Student: The target is the cyanophage baseplate Pam3 plug gp18 domain-containing protein.

Target sequence: MQFLNFDVGDYNLDQFLNFNLEGVIYTFRFRHNSRDGWYLAIYDPSKFIKDEEDNTEALLYGEVKVMPNQNILKHTVSETLPDGYLSFIDTELKSYEDYTLPSFDNIGADKRFLLCYWTRAELSGTELEKYL

Starting minibinder: SDDDDESSPEFRRQLRQAVRVGRRILRMVAAGREVPLSLQLIAYLAFVNIDDPRLKRRQREVFSPEELAQLRRAGRRLQ

Modelled complex:
Amino acid sequence: MQFLNFDVGDYNLDQFLNFNLEGVIYTFRFRHNSRDGWYLAIYDPSKFIKDEEDNTEALLYGEVKVMPNQNILKHTVSETLPDGYLSFIDTELKSYEDYTLPSFDNIGADKRFLLCYWTRAELSGTELEKYL
Amino acid sequence: SDDDDESSPEFRRQLRQAVRVGRRILRMVAAGREVPLSLQLIAYLAFVNIDDPRLKRRQREVFSPEELAQLRRAGRRLQ
């Protein structure tokens, strides 16, 4: 299990970070749309050019709206993507009426919604295996 | 000079976040509240099925043996 840590704020509303998932490096994009929330995309770092405005050819997945407690990689069939469980976990969920969603300043490192990755092997034999 | 892999920003963040989630779970248990499945999964992988001896050692510095037993019990419910 690992946390994919990133910092959000007024100067980090559109950022690219590299993460190592099972020995493979991916470039992640976290972008905030002030009307609609956070978005995530995953790029092939071998094709990604940091200062390039158009990285469509490097795009592996996304953009997808950030939602809590679901496998972001569910239904992906790409050989280039990891096959585990990638999810924003709500660490402050109250038991009965909490409808708080990811928003401007509550995702990422040390925030309410933490981005977590679990391998397929780690989930084998658990209740979450069915959501891979 | 004084920093190693355990002092890296990434390692410190991994530890701090596991500690924060662990404290949240302990508060829920103390209040008699059911721990959500997502937090049970974190407990399993952070405290039961953990292979990093650096994280294990640092967790023992933060949590008492009784607290670690409660965290491991919460995580074992997934098995």
């Amino acid at each position: 299990m690992q946390f994919l840590n990133f910092d959000v704020g007024d100067y980090n509303l559109d950022q690219f970070l590299n993460f190592n998932l099972e020995g493979v490096i991916y470039t992640f994009r976290f972008r905030h749309n002030s009307r609609d929330g956070w978005y995530l995309a995953i790029y092939d770092p071998s094709k990604f050019i940091k200062d390039e405005e158009d990285n469509t050819e490097a795009l592996l997945y996304g953009e997808v709206k950030v939602m809590p407690n679901q496998n972001i990689l569910k239904h992906t069939v790409s050989e280039t993507l990891p096959d585990g469980y990638l999810s924003f976990i709500d660490t402050e969920l109250k038991s009965y009426e909490d409808y708080t969603l990811p928003s401007f300043d509550n995702i990422g490192a040390d925030k309410r919604f933490l981005l977590c990755y679990w391998t397929r092997a780690e989930l084998s034999g658990t209740e979450l295996e069915k959501y891979l | 000079s004084d920093d190693d892999d355990e002092s890296s920003p990434e390692f410190r963040r991994q530890l701090r976040q596991a500690v924060r989630v662990g404290r949240r779970i302990l508060r829920m248990v103390a209040a008699g509240r059911e721990v959500p499945l997502s937090l049970q999964l974190i407990a399993y992988l952070a405290f039961v099925n953990i292979d990093d001896p650096r994280l294990k050692r640092r967790q023992r510095e933060v949590f008492s043996p009784e607290e670690l037993a409660q965290l491991r019990r919460a995580g074992r419910r997934l098995q």

Every structure and outcome here is a computed prediction, with no measurement of binding behind it.

The first trial is Q14A, in binder helix 1. Q14 rests against target F3 and hydrogen-bonds to its backbone. What happens?

Tutor: The edit is predicted to be tolerated. Alanine keeps no lasting contact, so those interactions seem dispensable. The starting design remains the template, the best design so far, on which each trial builds.

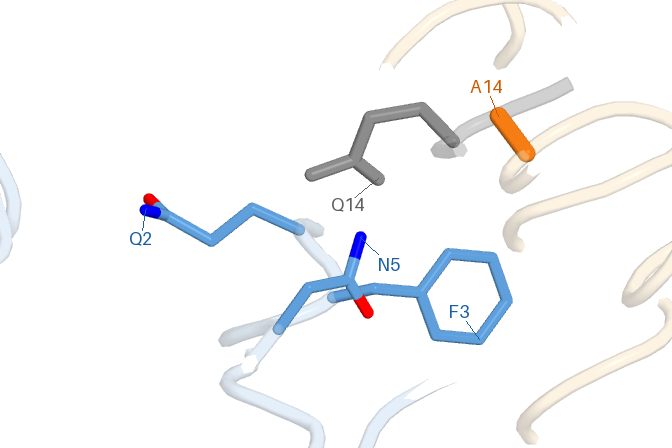
Q14A near target Q2, F3 and N5, with the old side chain gray, the new one orange and target residues blue. These views use one predicted model apiece and draw its polar contacts as dashes; some don't hold up in repeat predictions, and the text doesn't count them.

Student: Next is Q17Y/L45R. Q17, in helix 1, touches target F3 and L114 and hydrogen-bonds to N5 and the D110 backbone. L45, in helix 2, meets target M1, W118 and E122.

Tutor: The pair is expected to hurt. The binder cannot be placed reliably, so contacts offer no explanation, and either edit could be responsible.

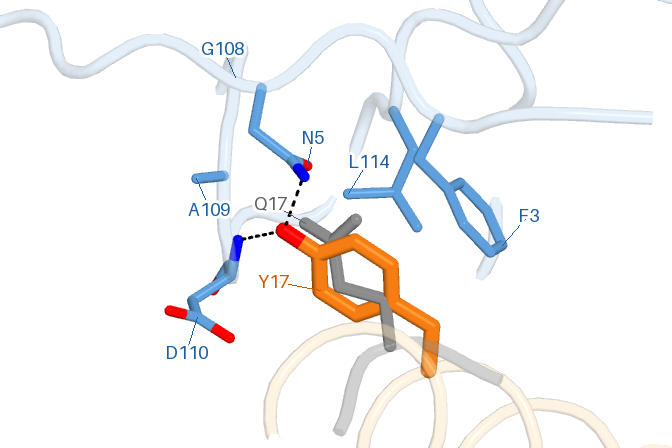
Q17Y near target F3, N5, D110 and L114.

Student: What about L39R? This helix 2 leucine lies against target T91.

Tutor: It is predicted to be damaging. The binding arrangement is uncertain, but a long, charged side chain may suit this spot less than leucine.

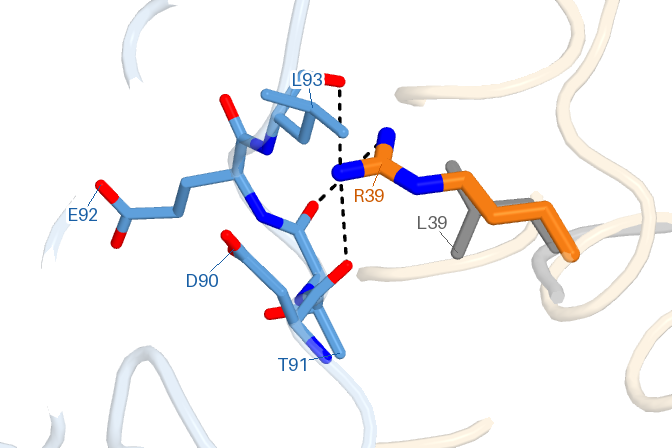
L39R near target D90, T91, E92 and L93.

Student: And R16P, where the helix 1 arginine forms a salt bridge with target D110?

Tutor: That is expected to hurt. No dependable placement emerges, though proline cannot form the salt bridge and probably disturbs the helix.

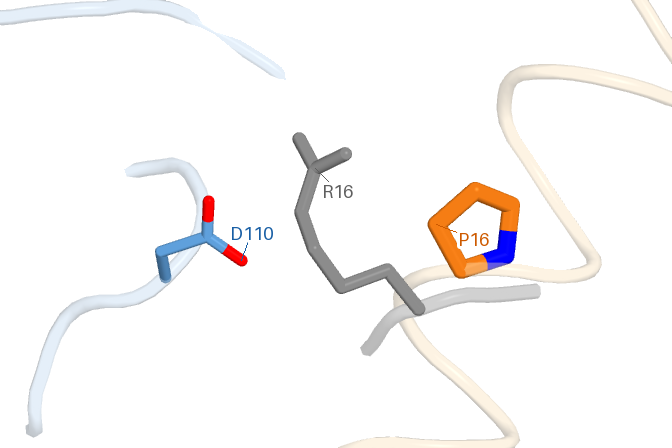
R16P beside target D110.

Student: In R13K/S38F, R13 of helix 1 touches target N5 and A109 and pairs with D7, while S38 of helix 2 touches target I89.

Tutor: This is expected to help and becomes the template. K13 only grazes target N5, but F38 spreads across target N69, I89, L93 and L128. Covering that largely hydrophobic patch plausibly explains the gain, although the edits are not separated.

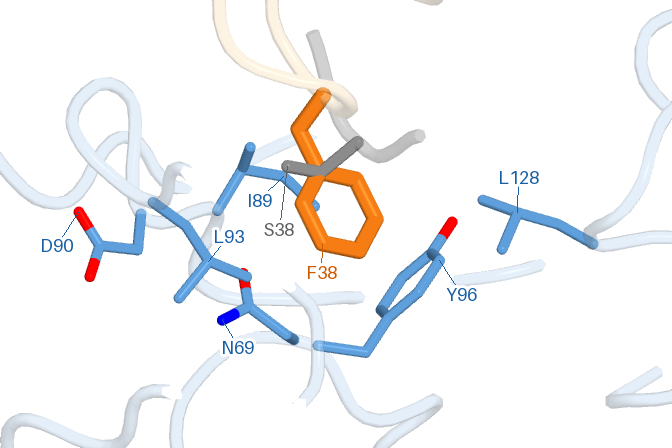
S38F near target N69, I89, L93 and L128.

Student: R33D changes a loop arginine lying close to target K94, which is also positive.

Tutor: The edit is predicted to be advantageous and is carried forward. D33 hardly reaches K94, so relief of repulsion is the likely reason. Binder F38 also gains contact with target Y85.

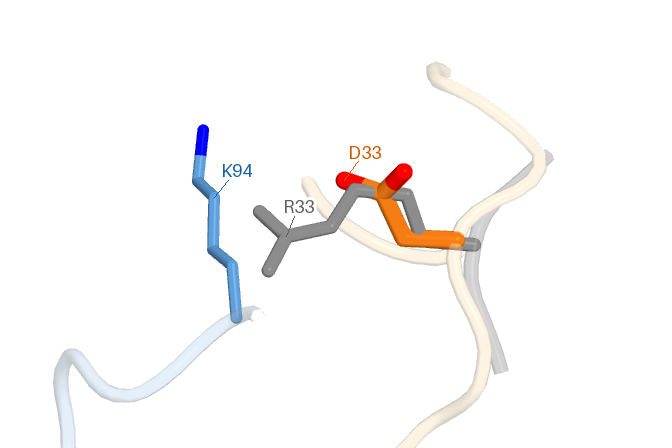
R33D beside target K94, with the old binder overlaid on the new pose.

Student: How does Q17I fare? Q17 now touches target F3, A109, D110 and L114, hydrogen-bonding to the side chain and backbone of D110.

Tutor: It is expected to hurt badly. Isoleucine keeps the F3, A109 and L114 contacts but cannot make those bonds, and binder R16 stops packing against D110. The polar tip of glutamine appears to matter greatly.

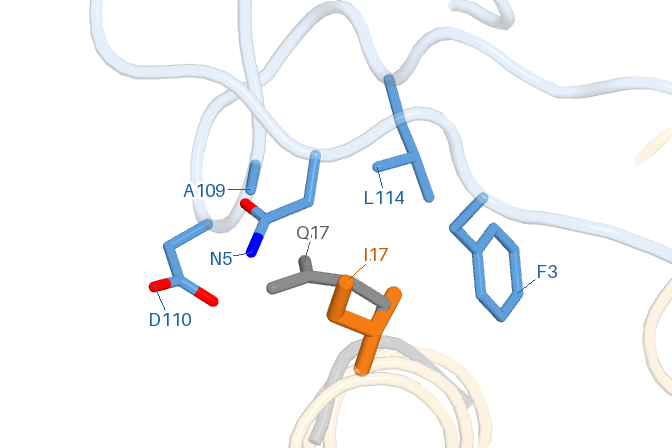
Q17I near target F3, A109, D110 and L114.

Student: Next is R24D/L45N. R24, in helix 1, forms a salt bridge with target E92, and L45 still meets target M1, W118 and E122.

Tutor: Together they are predicted to be damaging. D24 only brushes target T91, N45 touches target M1 and hydrogen-bonds to W118, and binder Q17 loses target L114. Swapping a salt bridge for a negative charge near E92 may be the cost, but neither edit is isolated.

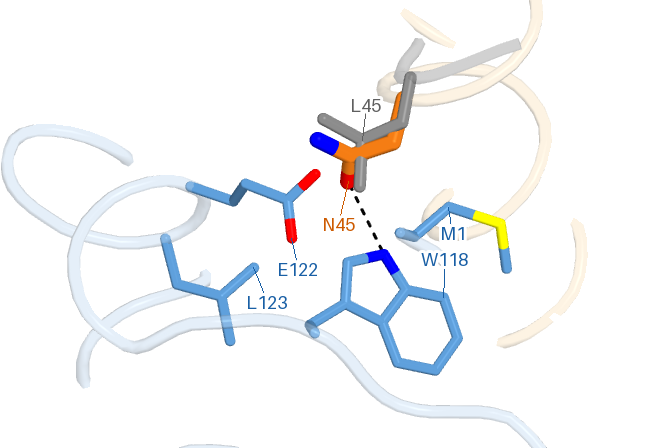
L45N near target M1, W118, E122 and L123.

Student: What of Q17I/M28R? Q17 bonds to target D110, while M28, further along helix 1, skims target T91 and L93.

Tutor: This is predicted to be severely damaging, with no trustworthy arrangement of the complex. Q17I alone could account for that, leaving the effect of M28R unknown.

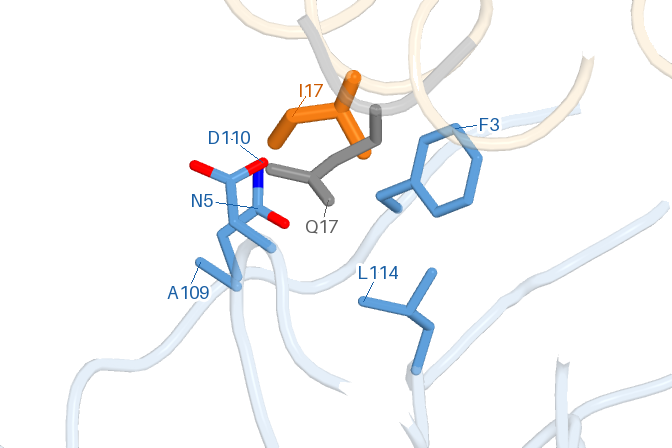
Q17I with target F3, N5, A109, D110 and L114.

Student: Then Q14K? Here Q14 touches target Q2 and F3 and bonds to the F3 backbone.

Tutor: Lysine is expected to hurt greatly, and the binder's position becomes uncertain. Since alanine is tolerated on an earlier template, added charge or length seems a likelier cause than the lost bond.

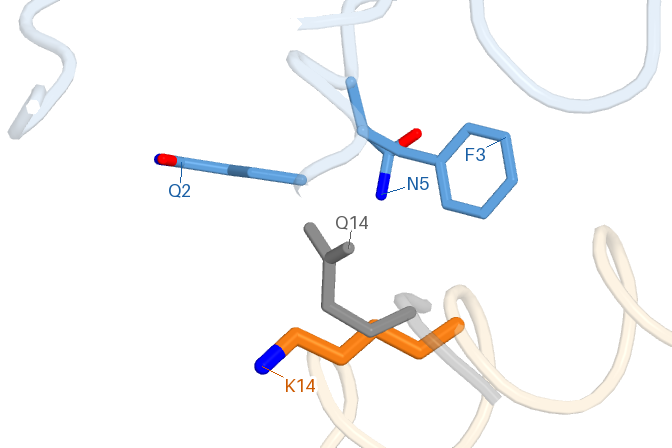
Q14K near target Q2, F3 and N5.

Student: L45S replaces the leucine lying against target M1, W118 and E122.

Tutor: It is expected to help and joins the template. S45 touches M1 and hydrogen-bonds to W118, while binder E34 and Y44 gain contacts with target S95 and T126, respectively. A small polar group seems to fit. Asparagine also bonds to W118, so the earlier setback may reflect its size or the accompanying R24D.

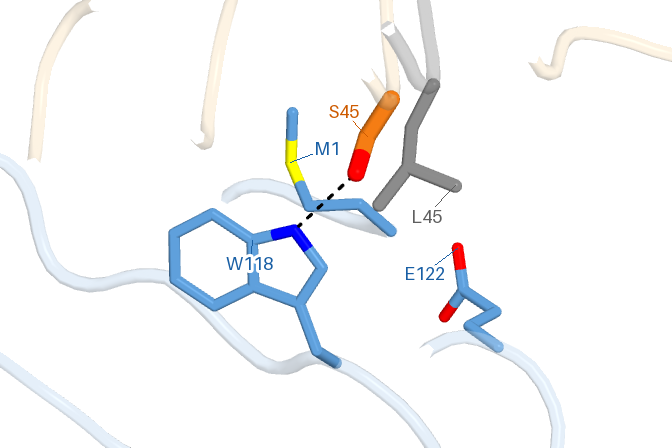
L45S near target M1, W118 and E122.

Student: How about F38N/I42W, both in helix 2? F38 covers target N69, Y85 and I89, and I42 meets target I89 and W118.

Tutor: The combination is predicted to be highly damaging. Its contacts cannot be read with confidence. Asparagine may give up hydrophobic coverage, tryptophan may be too bulky, or both.

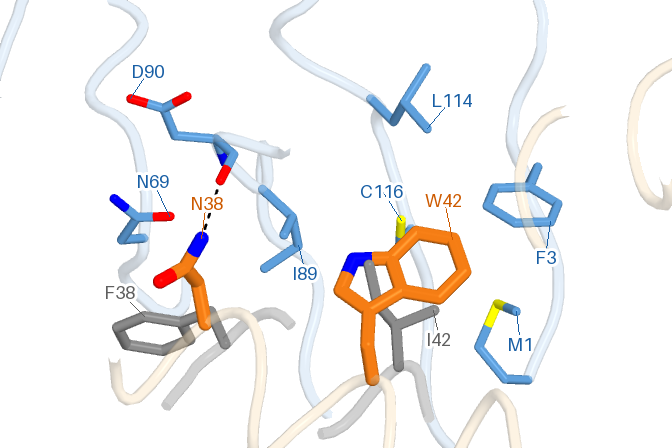
F38N/I42W near target M1, F3, N69, I89 and C116.

Student: In Q17I/E34R, Q17 bonds to target D110, and loop residue E34 hydrogen-bonds to target S95.

Tutor: These are expected to hurt substantially. I17 touches target F3, A109 and L114 without bonding to D110, and R34 leaves S95, merely grazing target K94. Q17I is probably enough to explain the drop.

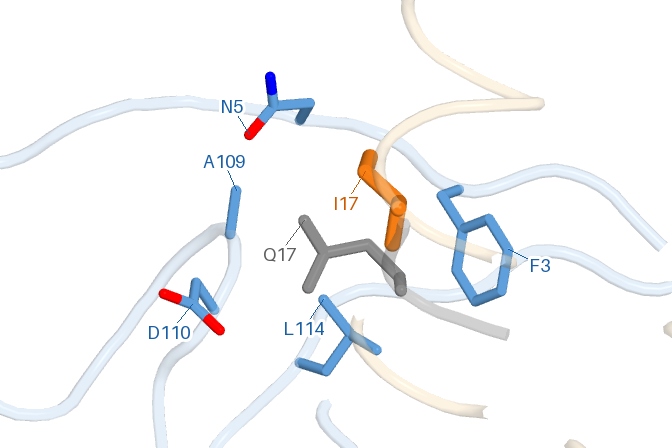
Q17I beside target F3, A109, D110 and L114.

Student: And A18K/F38T? A18, in helix 1, scarcely reaches target F3, while F38 covers target N69, Y85 and I89.

Tutor: That pair is predicted to be damaging. K18 rests on F3, but T38 loses Y85, and binder E34 and P36 lose packing against target S95 and K94. Removing the ring may be responsible, though lysine could contribute.

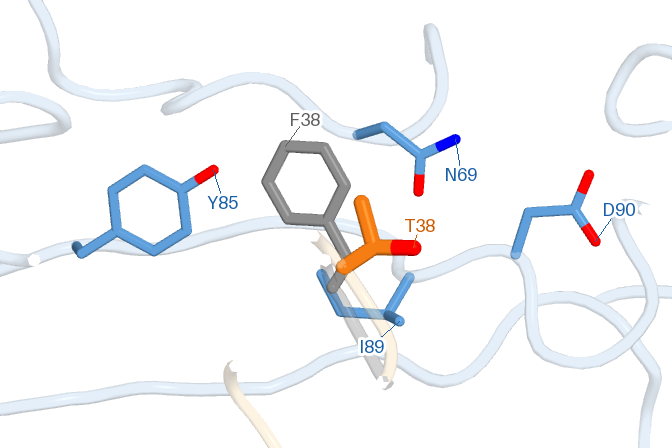
F38T near target N69, Y85, I89 and D90.

Student: What does A18V do to that faint contact with target F3?

Tutor: Valine is predicted to be tolerated, and the template stays. It still only brushes F3, which probably explains why little changes.

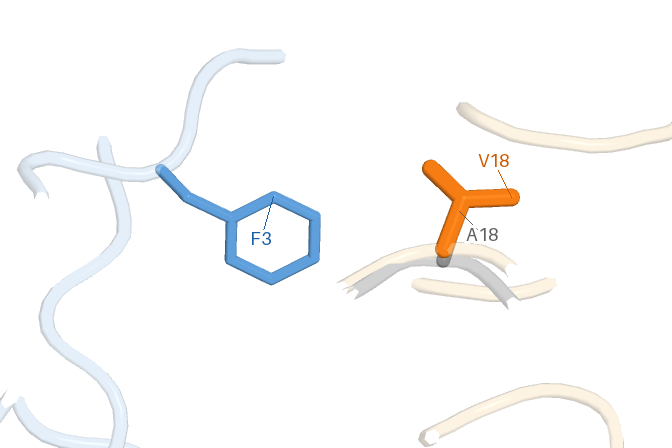
A18V beside target F3.

Student: And A18M, at the same alanine near target F3?

Tutor: It is expected neither to help nor to hurt, so alanine stays. Methionine does settle against F3, suggesting that extra contact here is worth little.

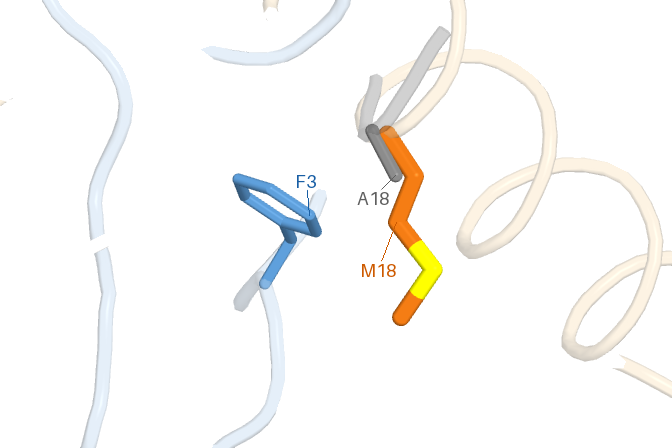
A18M beside target F3.

Student: Next is Q17R/F38L, changing the glutamine bonded to target D110 and the ring over target N69, Y85 and I89.

Tutor: This is predicted to be strongly damaging. R17 forms a salt bridge with D110 and bonds to target N5 but loses L114, while L38 loses target Y85. Charge pairing apparently cannot make up for the altered fit, though the two edits' shares are unknown.

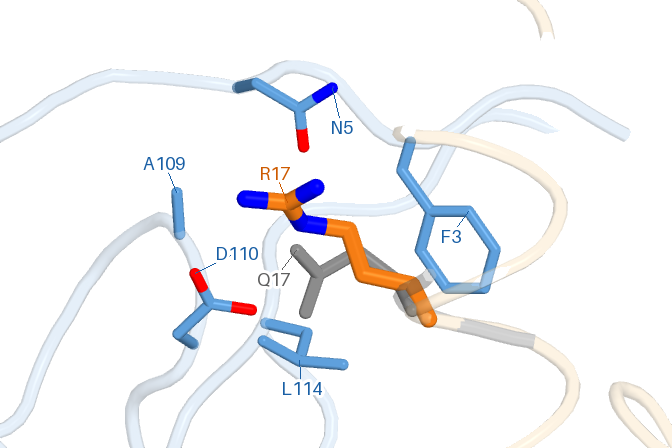
Q17R near target F3, N5, D110 and L114.

Student: What about K13F/L41M? K13 touches target N5, and L41, in helix 2, meets target Y85, W118 and L128.

Tutor: The pair is predicted to be advantageous and becomes the template. F13 lies across target F3, L4, N5 and A109, and M41 meets target W118, L123 and L128. Binder S45 adds a hydrogen bond to target E122, while helix 1 loses some other contacts. Broader hydrophobic packing is a plausible reason, but neither edit can be credited alone.

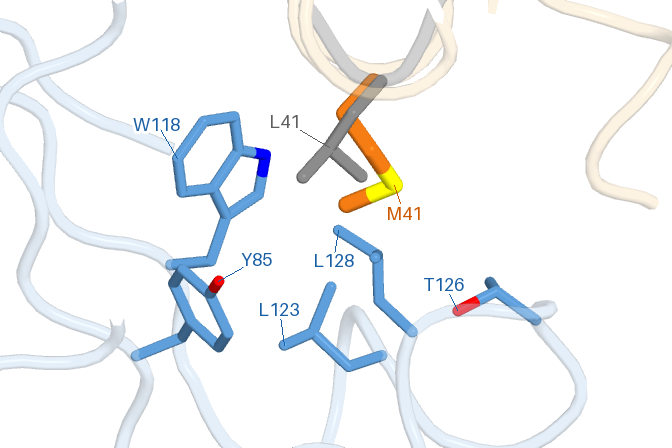
L41M near target Y85, W118, L123 and L128.

Student: E10L/R24P alters helix 1. E10 skims target F3, and R24 touches target E92 and bonds to its backbone, close to the positive K94.

Tutor: These edits are expected to hurt. L10 makes no stable contact, P24 only grazes target T91, and binder D33 loses the salt bridge it has by now formed with target K94. Proline may distort the helix as well as giving up E92, though E10L could play a part.

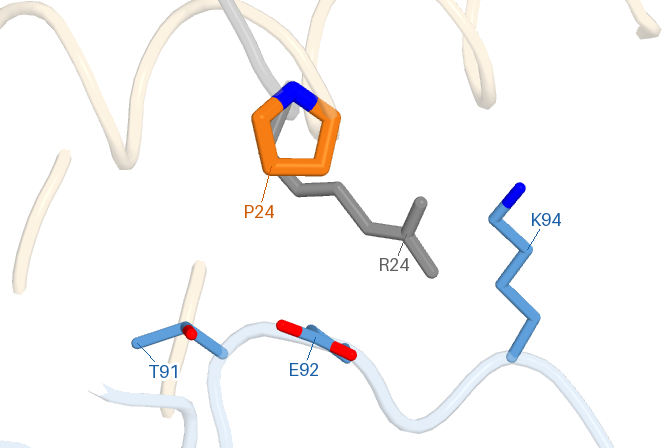
R24P near target T91, E92 and K94.

Student: Which design is best overall?

Tutor: The current template, which differs from the start by R13F/R33D/S38F/L41M/L45S. Together these edits are expected to help greatly, and the interface is predicted with confidence.

Final sequence: SDDDDESSPEFRFQLRQAVRVGRRILRMVAAGDEVPLFLQMIAYSAFVNIDDPRLKRRQREVFSPEELAQLRRAGRRLQ

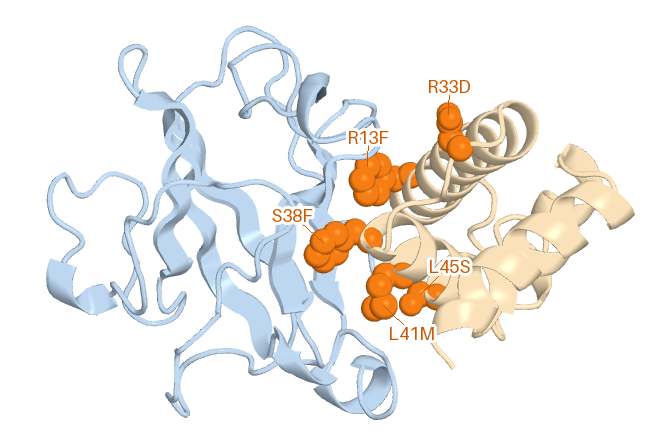
The final complex, with the target pale blue, the binder pale orange and side chains that differ from the start as orange spheres.

Student: So what does this target want from a binder?

Tutor: On helix 1, the predictions favor glutamine at 17, hydrogen-bonded to target D110 and flanked by binder R16 and R20. The best design also has an aromatic ring at 13, over target F3 and A109, and arginine at 24, beside target E92. Position 14 accepts alanine, and 18 accepts valine or methionine without gain.

On helix 2, they favor hydrophobic side chains: phenylalanine at 38 over target Y85 and I89, leucine at 39 against target T91, and methionine at 41 and isoleucine at 42 around target W118. Position 45 does better with a small, hydrogen-bonding serine than with leucine, and loop position 33 with aspartate facing target K94.

They disfavor isoleucine at 17, lysine at 14, arginine at 33 or 39, and proline at 16. Paired edits also caution, less directly, against larger residues at 17 or 42, smaller ones at 38, and aspartate or proline at 24.